Nanobody variants against a bacterial HTH cro/C1-type domain

The starting design is a 118-residue nanobody (VHH) that the model cannot place on its target with confidence. The target is a bacterial HTH cro/C1-type domain-containing protein, possibly just one domain of it. All structures and binding changes here come from computation on predicted interfaces, not from measurement.

Target sequence: MVKPTRVTNDIRTLRFRHGEMTQAELAQRLGVTRQTVIAIEQGRYSPSLEMAFQIARVFGVPLDEVFQYPHEEVSAS

Starting design: QVKLEESGGGLVQAGGSLRLSCAASGSTSIIRTMGWFRQAPGKEREFVADIRRSRGSTYYADSVKGRFTIYRDNYKNTVYLQMNSLKPEDTAVYYCNAITPNSASEYWGQGTQVTVSS

Backbone model:
């Protein structure tokens, strides 16, 4: 599948739940740059499937609690 | 955009109860999660509880599990925090928070003071 530009995420909520984990701390746990975490969180960059599961493991939640594909409701059409 | 207004804070004896309310107004359809944080003087803000707007699933900080309950009103975009068995260490300003998908925006209320006397 090509770029998942419509994928949303709850990473900021999850970081808040986990002691207000910083983007830098998450990046360290994932072995990526802080800028990569920022881009993922803002929806500008879609991680690989493996990275998505690694993020879910950091927070101890199922993948679909981290990343979601929205229902096909075309807003403002 | 979104405006959050907290209410329900006050002074209460240890062991007592309070219920906080947070009413969201404006473009509330974009809100995914609402929750509560608190900040005591000289300390960093800490997470208390949150609730997913659409499904109602909840999550609590360990320090409040079993004592606090977060819940929502189906139509008014209002969340409540029922705080039971209050302790002096629960004394803080409690802030309501709302988060949109992808953390594109986050909104904060002005805060409401909760003081628990020993």
């Amino acid at each position: 599948m090509v770029k998942p530009t419509r994928v949303t995420n709850d990473i900021r909520t999850l970081r808040f739940r986990h002691g207000e984990m910083t983007q830098a701390e998450l990046a360290q746990r994932l072995g990526v740059t802080r800028q990569t975490v920022i881009a993922i969180e803002q929806g500008r960059y879609s991680p690989s499937l493996e990275m998505a599961f690694q993020i879910a493991r950091v927070f101890g939640v199922p993948l679909d609690e981290v990343f979601q594909y929205p229902h096909e409701e075309v807003s403002a059409s | 955009q979104v405006k959050l207004e907290e209410s329900g804070g006050g002074l209460v004896q240890a062991g007592g109860s309070l219920r906080l309310s947070c009413a969201a107004s404006g473009s509330t359809s974009i809100i995914r999660t609402m929750g509560w944080f608190r900040q005591a003087p000289g300390k960093e803000r800490e997470f208390v509880a949150d609730i997913r707007r659409s499904r109602g699933s909840t999550y609590y900080a360990d320090s409040v599990k079993g004592r606090f309950t977060i819940y929502r009103d189906n139509y008014k975009n209002t969340v409540y925090l029922q705080m039971n068995s209050l302790k002096p260490e629960d004394t803080a300003v409690y802030y309501c928070n709302a988060i949109t998908p992808n953390s594109a925006s986050e909104y904060w209320g002005q805060g409401t003071q909760v003081t628990v006397s020993s």

Residues are numbered sequentially along each chain, not by an antibody scheme. Each variant is built on and compared with the reference, the best design up to that point.

Variant 1. When N102S/S103G is introduced into the starting design, predicted binding holds steady. Both changes trim polar side chains in the binder's CDR3. With no reliable pose before or after, there are no contacts to compare. The starting design remains the reference.

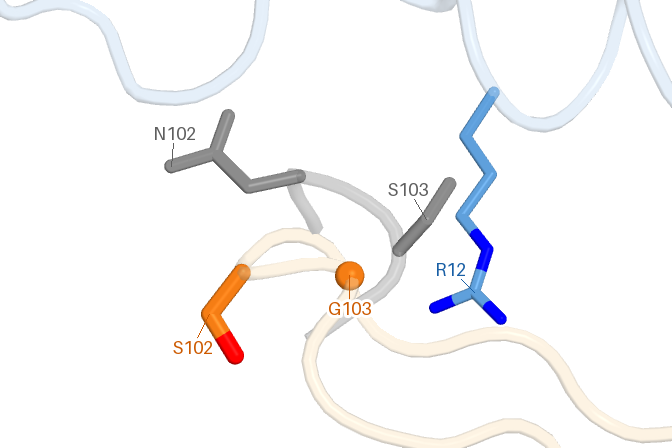
N102S/S103G near target Arg12, with the old binder laid onto the new pose, old side chains in gray, new ones in orange and target residues in blue. Here and below, any dashes link polar atoms that lie close in one sampled model; the text follows the consensus of the predictions, so the two can differ.

Variant 2. The S103G change alone is predicted to help binding. The nanobody now takes a defined pose, with Gly103 grazing the target's helical Arg12. Glycine may let CDR3 bend or approach more closely than serine allows. Since variant 1 has the same glycine without the benefit, the binder's Asn102 appears to matter too. S103G is carried forward.

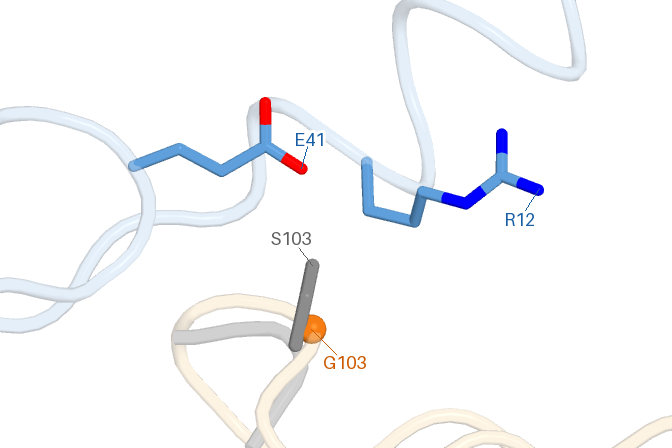
S103G with target Arg12 and Glu41.

Variant 3. Predicted binding by the T33Y/Y59H variant trails the reference by a wide margin. In the reference, Thr33 in CDR1 brushes target Thr13, and Tyr59 in CDR2 lies against target Arg17. Enlarging the first and shrinking the second leaves no dependable pose, and the pair alone cannot show which is responsible. Both are dropped.

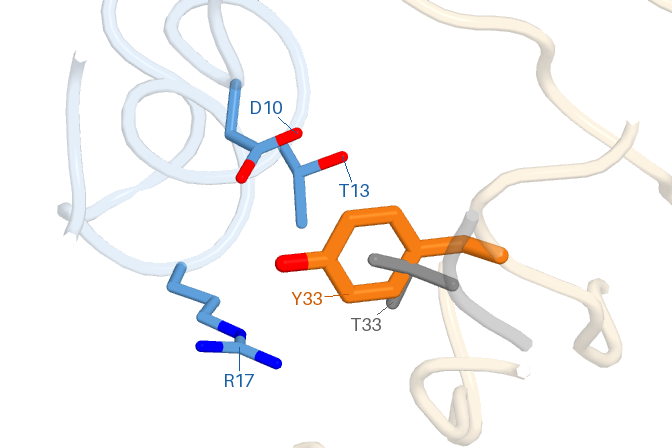
T33Y with target Asp10, Thr13 and Arg17.

Variant 4. Y59H on its own destabilizes the modelled complex. His59 still packs on target Arg17 and adds a hydrogen bond to it, while the binder's Thr33 and Asp50 gain packing on target Thr13 and Arg17, respectively. These contacts do not explain the decline. Tyr59 stays.

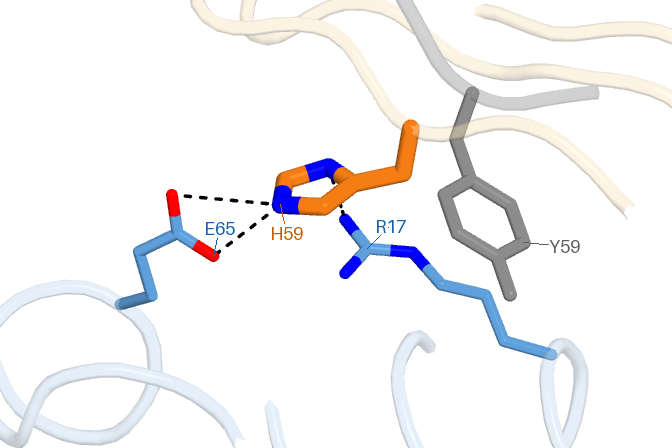
Y59H with target Arg17 and Glu65.

Variant 5. The binder bearing R52N/S54R is predicted to underperform the reference. In CDR2, Arg52 forms a salt bridge with target Asp10, which the shorter, neutral Asn52 hardly reaches. Ser54 has no persistent contact, and Arg54 only skims target Gln68. The binder's Asn102 also stops packing on target Thr8. The lost charge pair is a plausible cause, though it is not isolated. Neither change is kept.

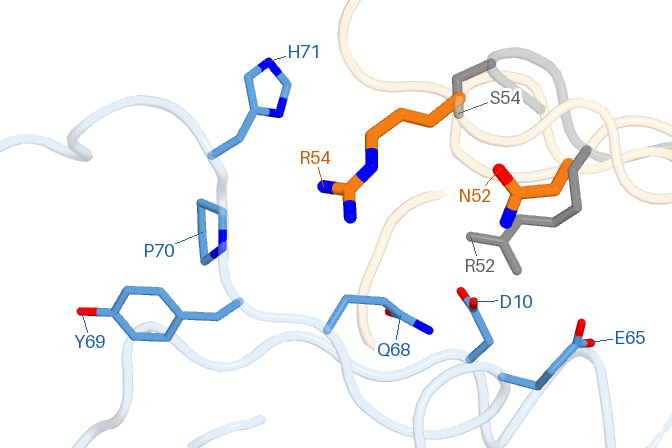
R52N/S54R with target Asp10, Glu65, Gln68 and neighboring residues.

Variant 6. The predicted effect of T33Y/I99M on binding is neutral. Tyr33 rests on target Asp10 and Thr13, where threonine only brushes the latter. In CDR3, Ile99 packs on target Phe16, whereas the longer, flexible Met99 spreads over Arg12, Thr13 and Phe16. The broader coverage brings no net gain, so the reference stands.

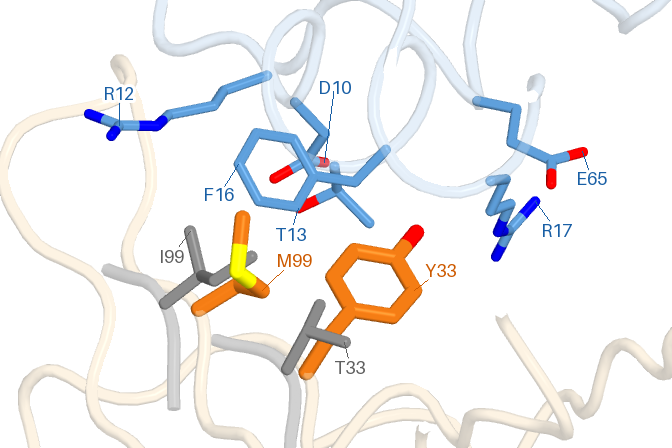
T33Y/I99M with target residues including Asp10, Arg12, Thr13 and Phe16.

Variant 7. When D50E/E106Q is introduced, predicted binding declines sharply. In the reference, Asp50 in CDR2 forms a salt bridge with target Arg17, and Glu106 in CDR3 forms one with target Arg12 while packing on Phe16. The variant lengthens one acid, neutralizes the other and has no reliable pose. Disturbing both arginine partners at once may be too much. The pair is discarded.

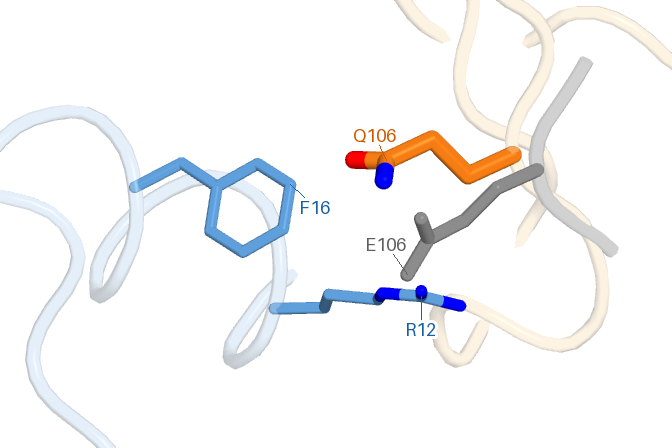
E106Q with target Arg12 and Phe16.

Variant 8. The R55L/G103K change badly hurts predicted binding, and the pose becomes uncertain. Arg55 in CDR2 lies at the edge of the target's acidic Asp64 and Glu65, where leucine offers no complementary charge. Lys103 puts bulk and positive charge where glycine sits beside target Arg12. Either could account for the loss, and neither is kept.

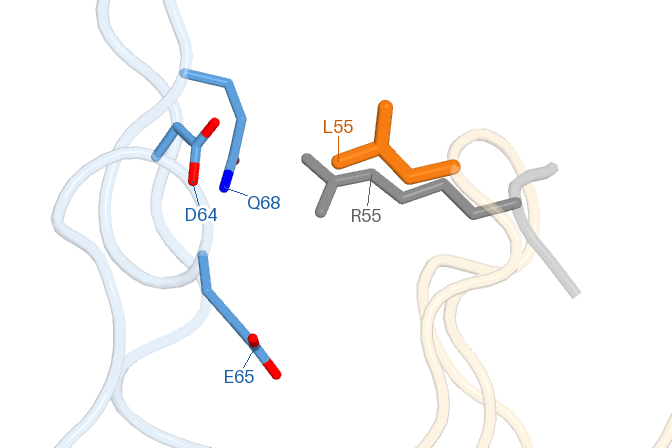
R55L with target Asp64, Glu65 and Gln68.

Variant 9. Predicted binding by the D50Y/Y59Q variant falls far behind the reference, with no trustworthy pose. Both binder positions serve target Arg17, Asp50 through a salt bridge and Tyr59 through packing. Replacing the acid with a bulky ring, and the existing ring with an amide, probably strips that arginine of its support. The reference is unchanged.

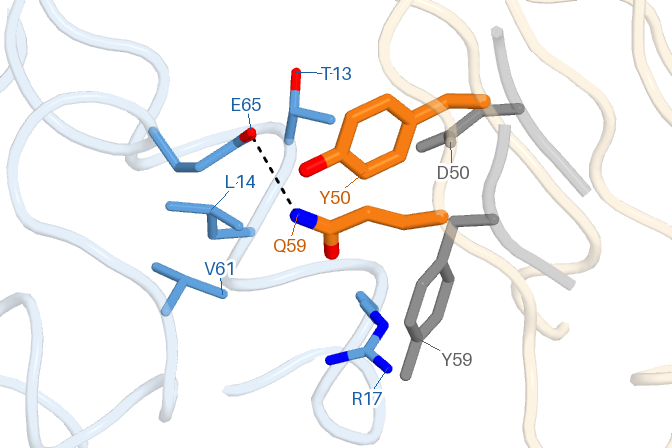
D50Y/Y59Q with target residues including Thr13, Arg17 and Glu65.

Variant 10. P101Y/N102S strongly destabilizes the modelled complex, which loses its defined pose. In the reference, both CDR3 residues pack on Thr8 in a target loop. Asn102 also packs on target Gln42 and hydrogen-bonds to the side chain and backbone of target Asn9, including a backbone-to-backbone bond. Losing proline's rigidity and asparagine's amide together could undo this close fit. Both changes are dropped.

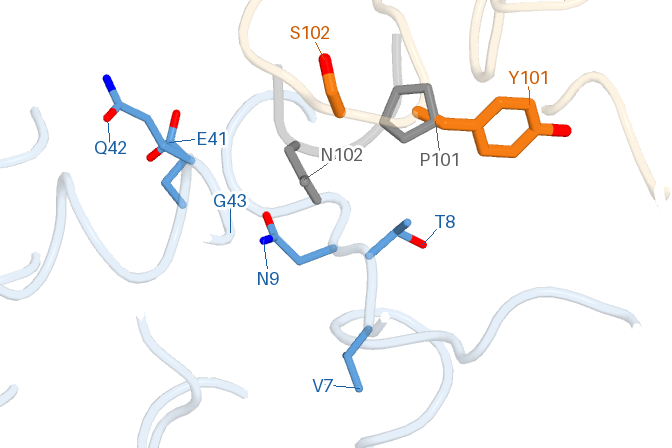
P101Y/N102S laid onto the earlier design's pose, with target residues including Thr8, Asn9 and Gln42.

Variant 11. The binder bearing I99M/E106D is predicted to outperform the reference. Met99 again extends the packing from target Phe16 to Arg12 and Thr13. The shorter Asp106 keeps the salt bridge to target Arg12 but gives up Phe16. Elsewhere, the binder's Arg52 gains a salt bridge with target Glu73, and its Tyr59 a hydrogen bond to target Glu65. The shorter acid may leave room for methionine, but the credit belongs to the pair. Both are carried forward.

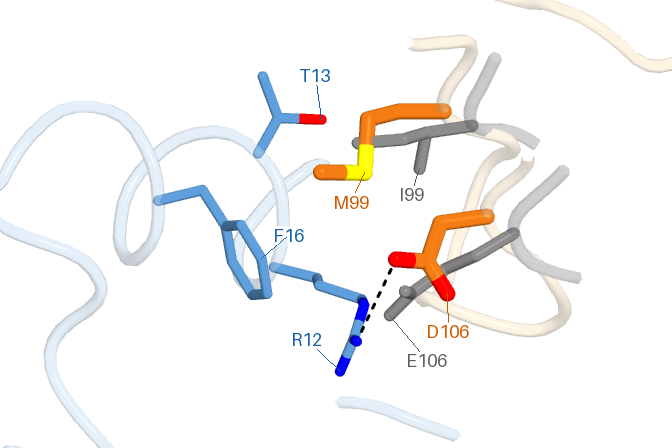
I99M/E106D with target Arg12, Thr13 and Phe16.

Variant 12. The predicted effect of M99I/P101L on binding is highly detrimental. Ile99 covers the same target residues as methionine here, but Leu101 loses proline's packing on target Thr8. The binder's Asn102 also leaves Thr8, and the Arg52 and Tyr59 links to target Glu73 and Glu65 disappear. This points toward the loss of proline, without proving it. The reference stands.

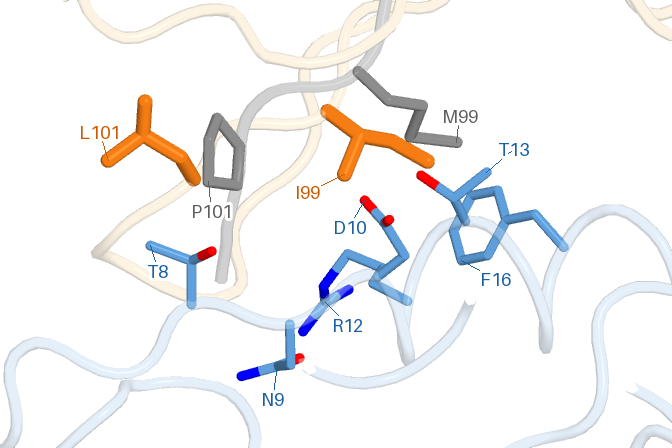
M99I/P101L with target residues including Thr8, Arg12, Thr13 and Phe16.

Variant 13. When I30S/Y59H is introduced, predicted binding stays about level. Position 30 in CDR1 makes no lasting target contact with either side chain. His59 keeps the packing on target Arg17 and trades tyrosine's hydrogen bond to target Glu65 for one to Arg17. Histidine's cost in variant 4 thus seems to depend on the rest of the binder. Neither change is adopted.

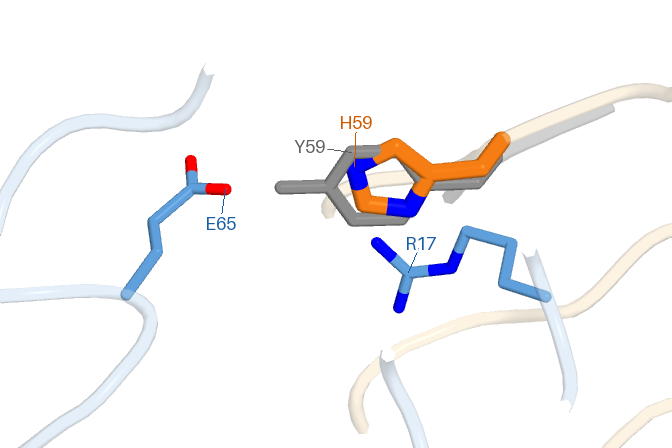
Y59H with target Arg17 and Glu65.

Variant 14. The R55S/N102S change is predicted to hurt binding severely. Arg55 forms a salt bridge with target Glu65 in this reference, and Ser55 makes no stable contact. Ser102 retains the hydrogen bonds to the backbone of target Asn9, but loses the one to its side chain and the packing on Thr8 and Gln42. The binder's Tyr59 also lets go of Glu65. Two patches weaken together, so the blame cannot be divided. Both changes are dropped.

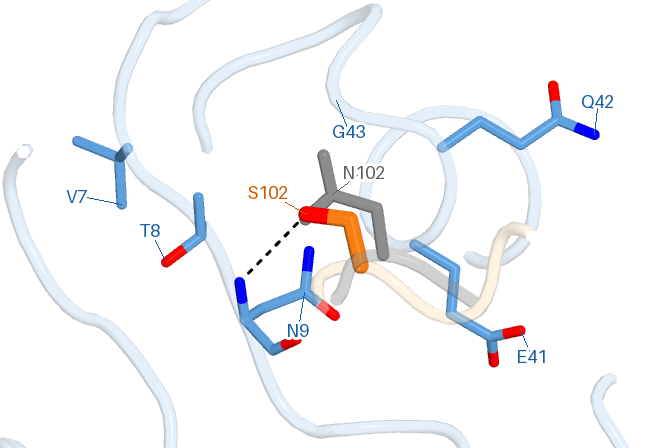
N102S with target residues including Thr8, Asn9 and Gln42.

Variant 15. Predicted binding by the Y59Q/P101Y variant lags far behind the reference, and no reliable pose remains. Gln59 removes the ring that packs on target Arg17 and hydrogen-bonds to Glu65, while Tyr101 replaces the compact proline against target Thr8. Each change also appears in an earlier steep decline, but never alone. Neither is kept.

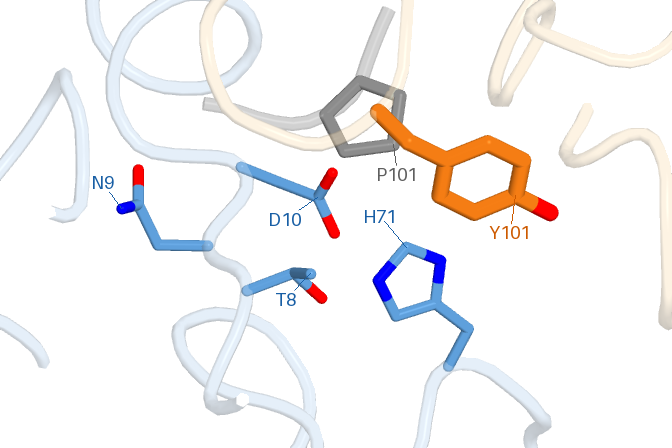
P101Y laid onto the earlier design's pose, with target Thr8, Asn9, Asp10 and His71.

Variant 16. S105G/D106T stabilizes the modelled complex. CDR3 position 105 has no steady target contact before or after. Thr106 replaces the salt bridge to target Arg12 with a hydrogen bond, and the backbone of the binder's Gly103 gains another to the same arginine. The binder's Arg52 loses its bridge to target Glu73. The added glycine may let the loop settle around Arg12, which apparently does not require an acid here. Both changes are carried forward.

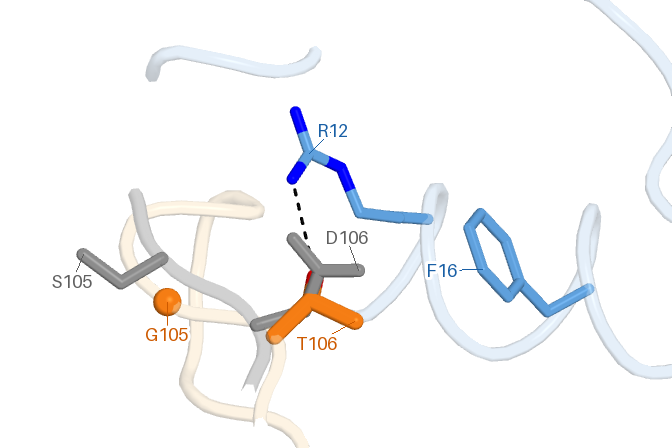
S105G/D106T with target Arg12 and Phe16.

Variant 17. The binder bearing T33Y is predicted to perform like the reference. Thr33 already packs on target Thr13, and the larger tyrosine adds Asp10. As in variant 6, the ring is accommodated without a net gain, so Thr33 stays.

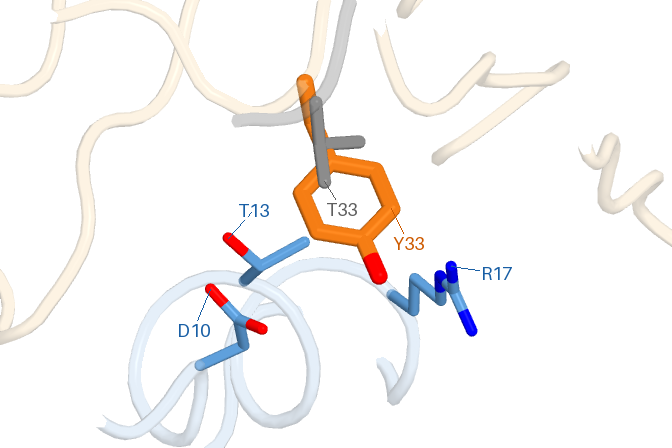
T33Y with target Asp10, Thr13 and Arg17.

The best design overall is variant 16, which differs from the start by I99M/S103G/S105G/E106T, all in CDR3. Its predicted binding is far better than that of the starting design, and its modelled interface is moderately confident.

Final design: QVKLEESGGGLVQAGGSLRLSCAASGSTSIIRTMGWFRQAPGKEREFVADIRRSRGSTYYADSVKGRFTIYRDNYKNTVYLQMNSLKPEDTAVYYCNAMTPNGAGTYWGQGTQVTVSS

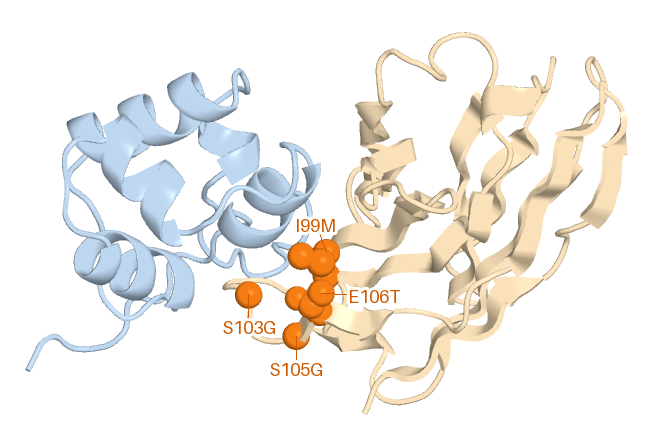
The whole final complex, with the target in pale blue, the binder in pale orange and side chains that differ from the start as orange spheres.

The predictions favor a binder that covers the target's helical face from Arg12 to Arg17 and grips the loop just before it. On the helix, Met99 packs across target Arg12, Thr13 and Phe16, with Thr33 on Thr13 and the framework aromatics Phe37 and Trp108 around Phe16. Target Arg12 takes hydrogen bonds from Thr106 and the backbone of Gly103, the one substitution that improves the prediction on its own. Target Arg17 is met by a short acid, Asp50, and two rings, Phe47 and Tyr59. At the loop, the favored pair is a compact Pro101 on target Thr8 and the amide of Asn102 bonding to Asn9.

The target's acids are matched by binder arginines: Arg32 and Arg52 at Asp10, Arg52 at Glu65, which Tyr59 also hydrogen-bonds, and framework Arg45 at Glu20. Arg32 also hydrogen-bonds to target Thr8 and Gln68. Neither it nor the framework contacts are varied, so their importance rests on the modelled structure alone.

The predictions disfavor replacing the binder's Pro101 with a larger residue, shortening Asn102, putting lysine at 103, altering Asp50, removing the ring at 59, or giving up Arg52 or Arg55. Most of these warnings come from paired changes, so individual costs remain uncertain. Extra contact alone, as with Tyr33, brings no predicted gain.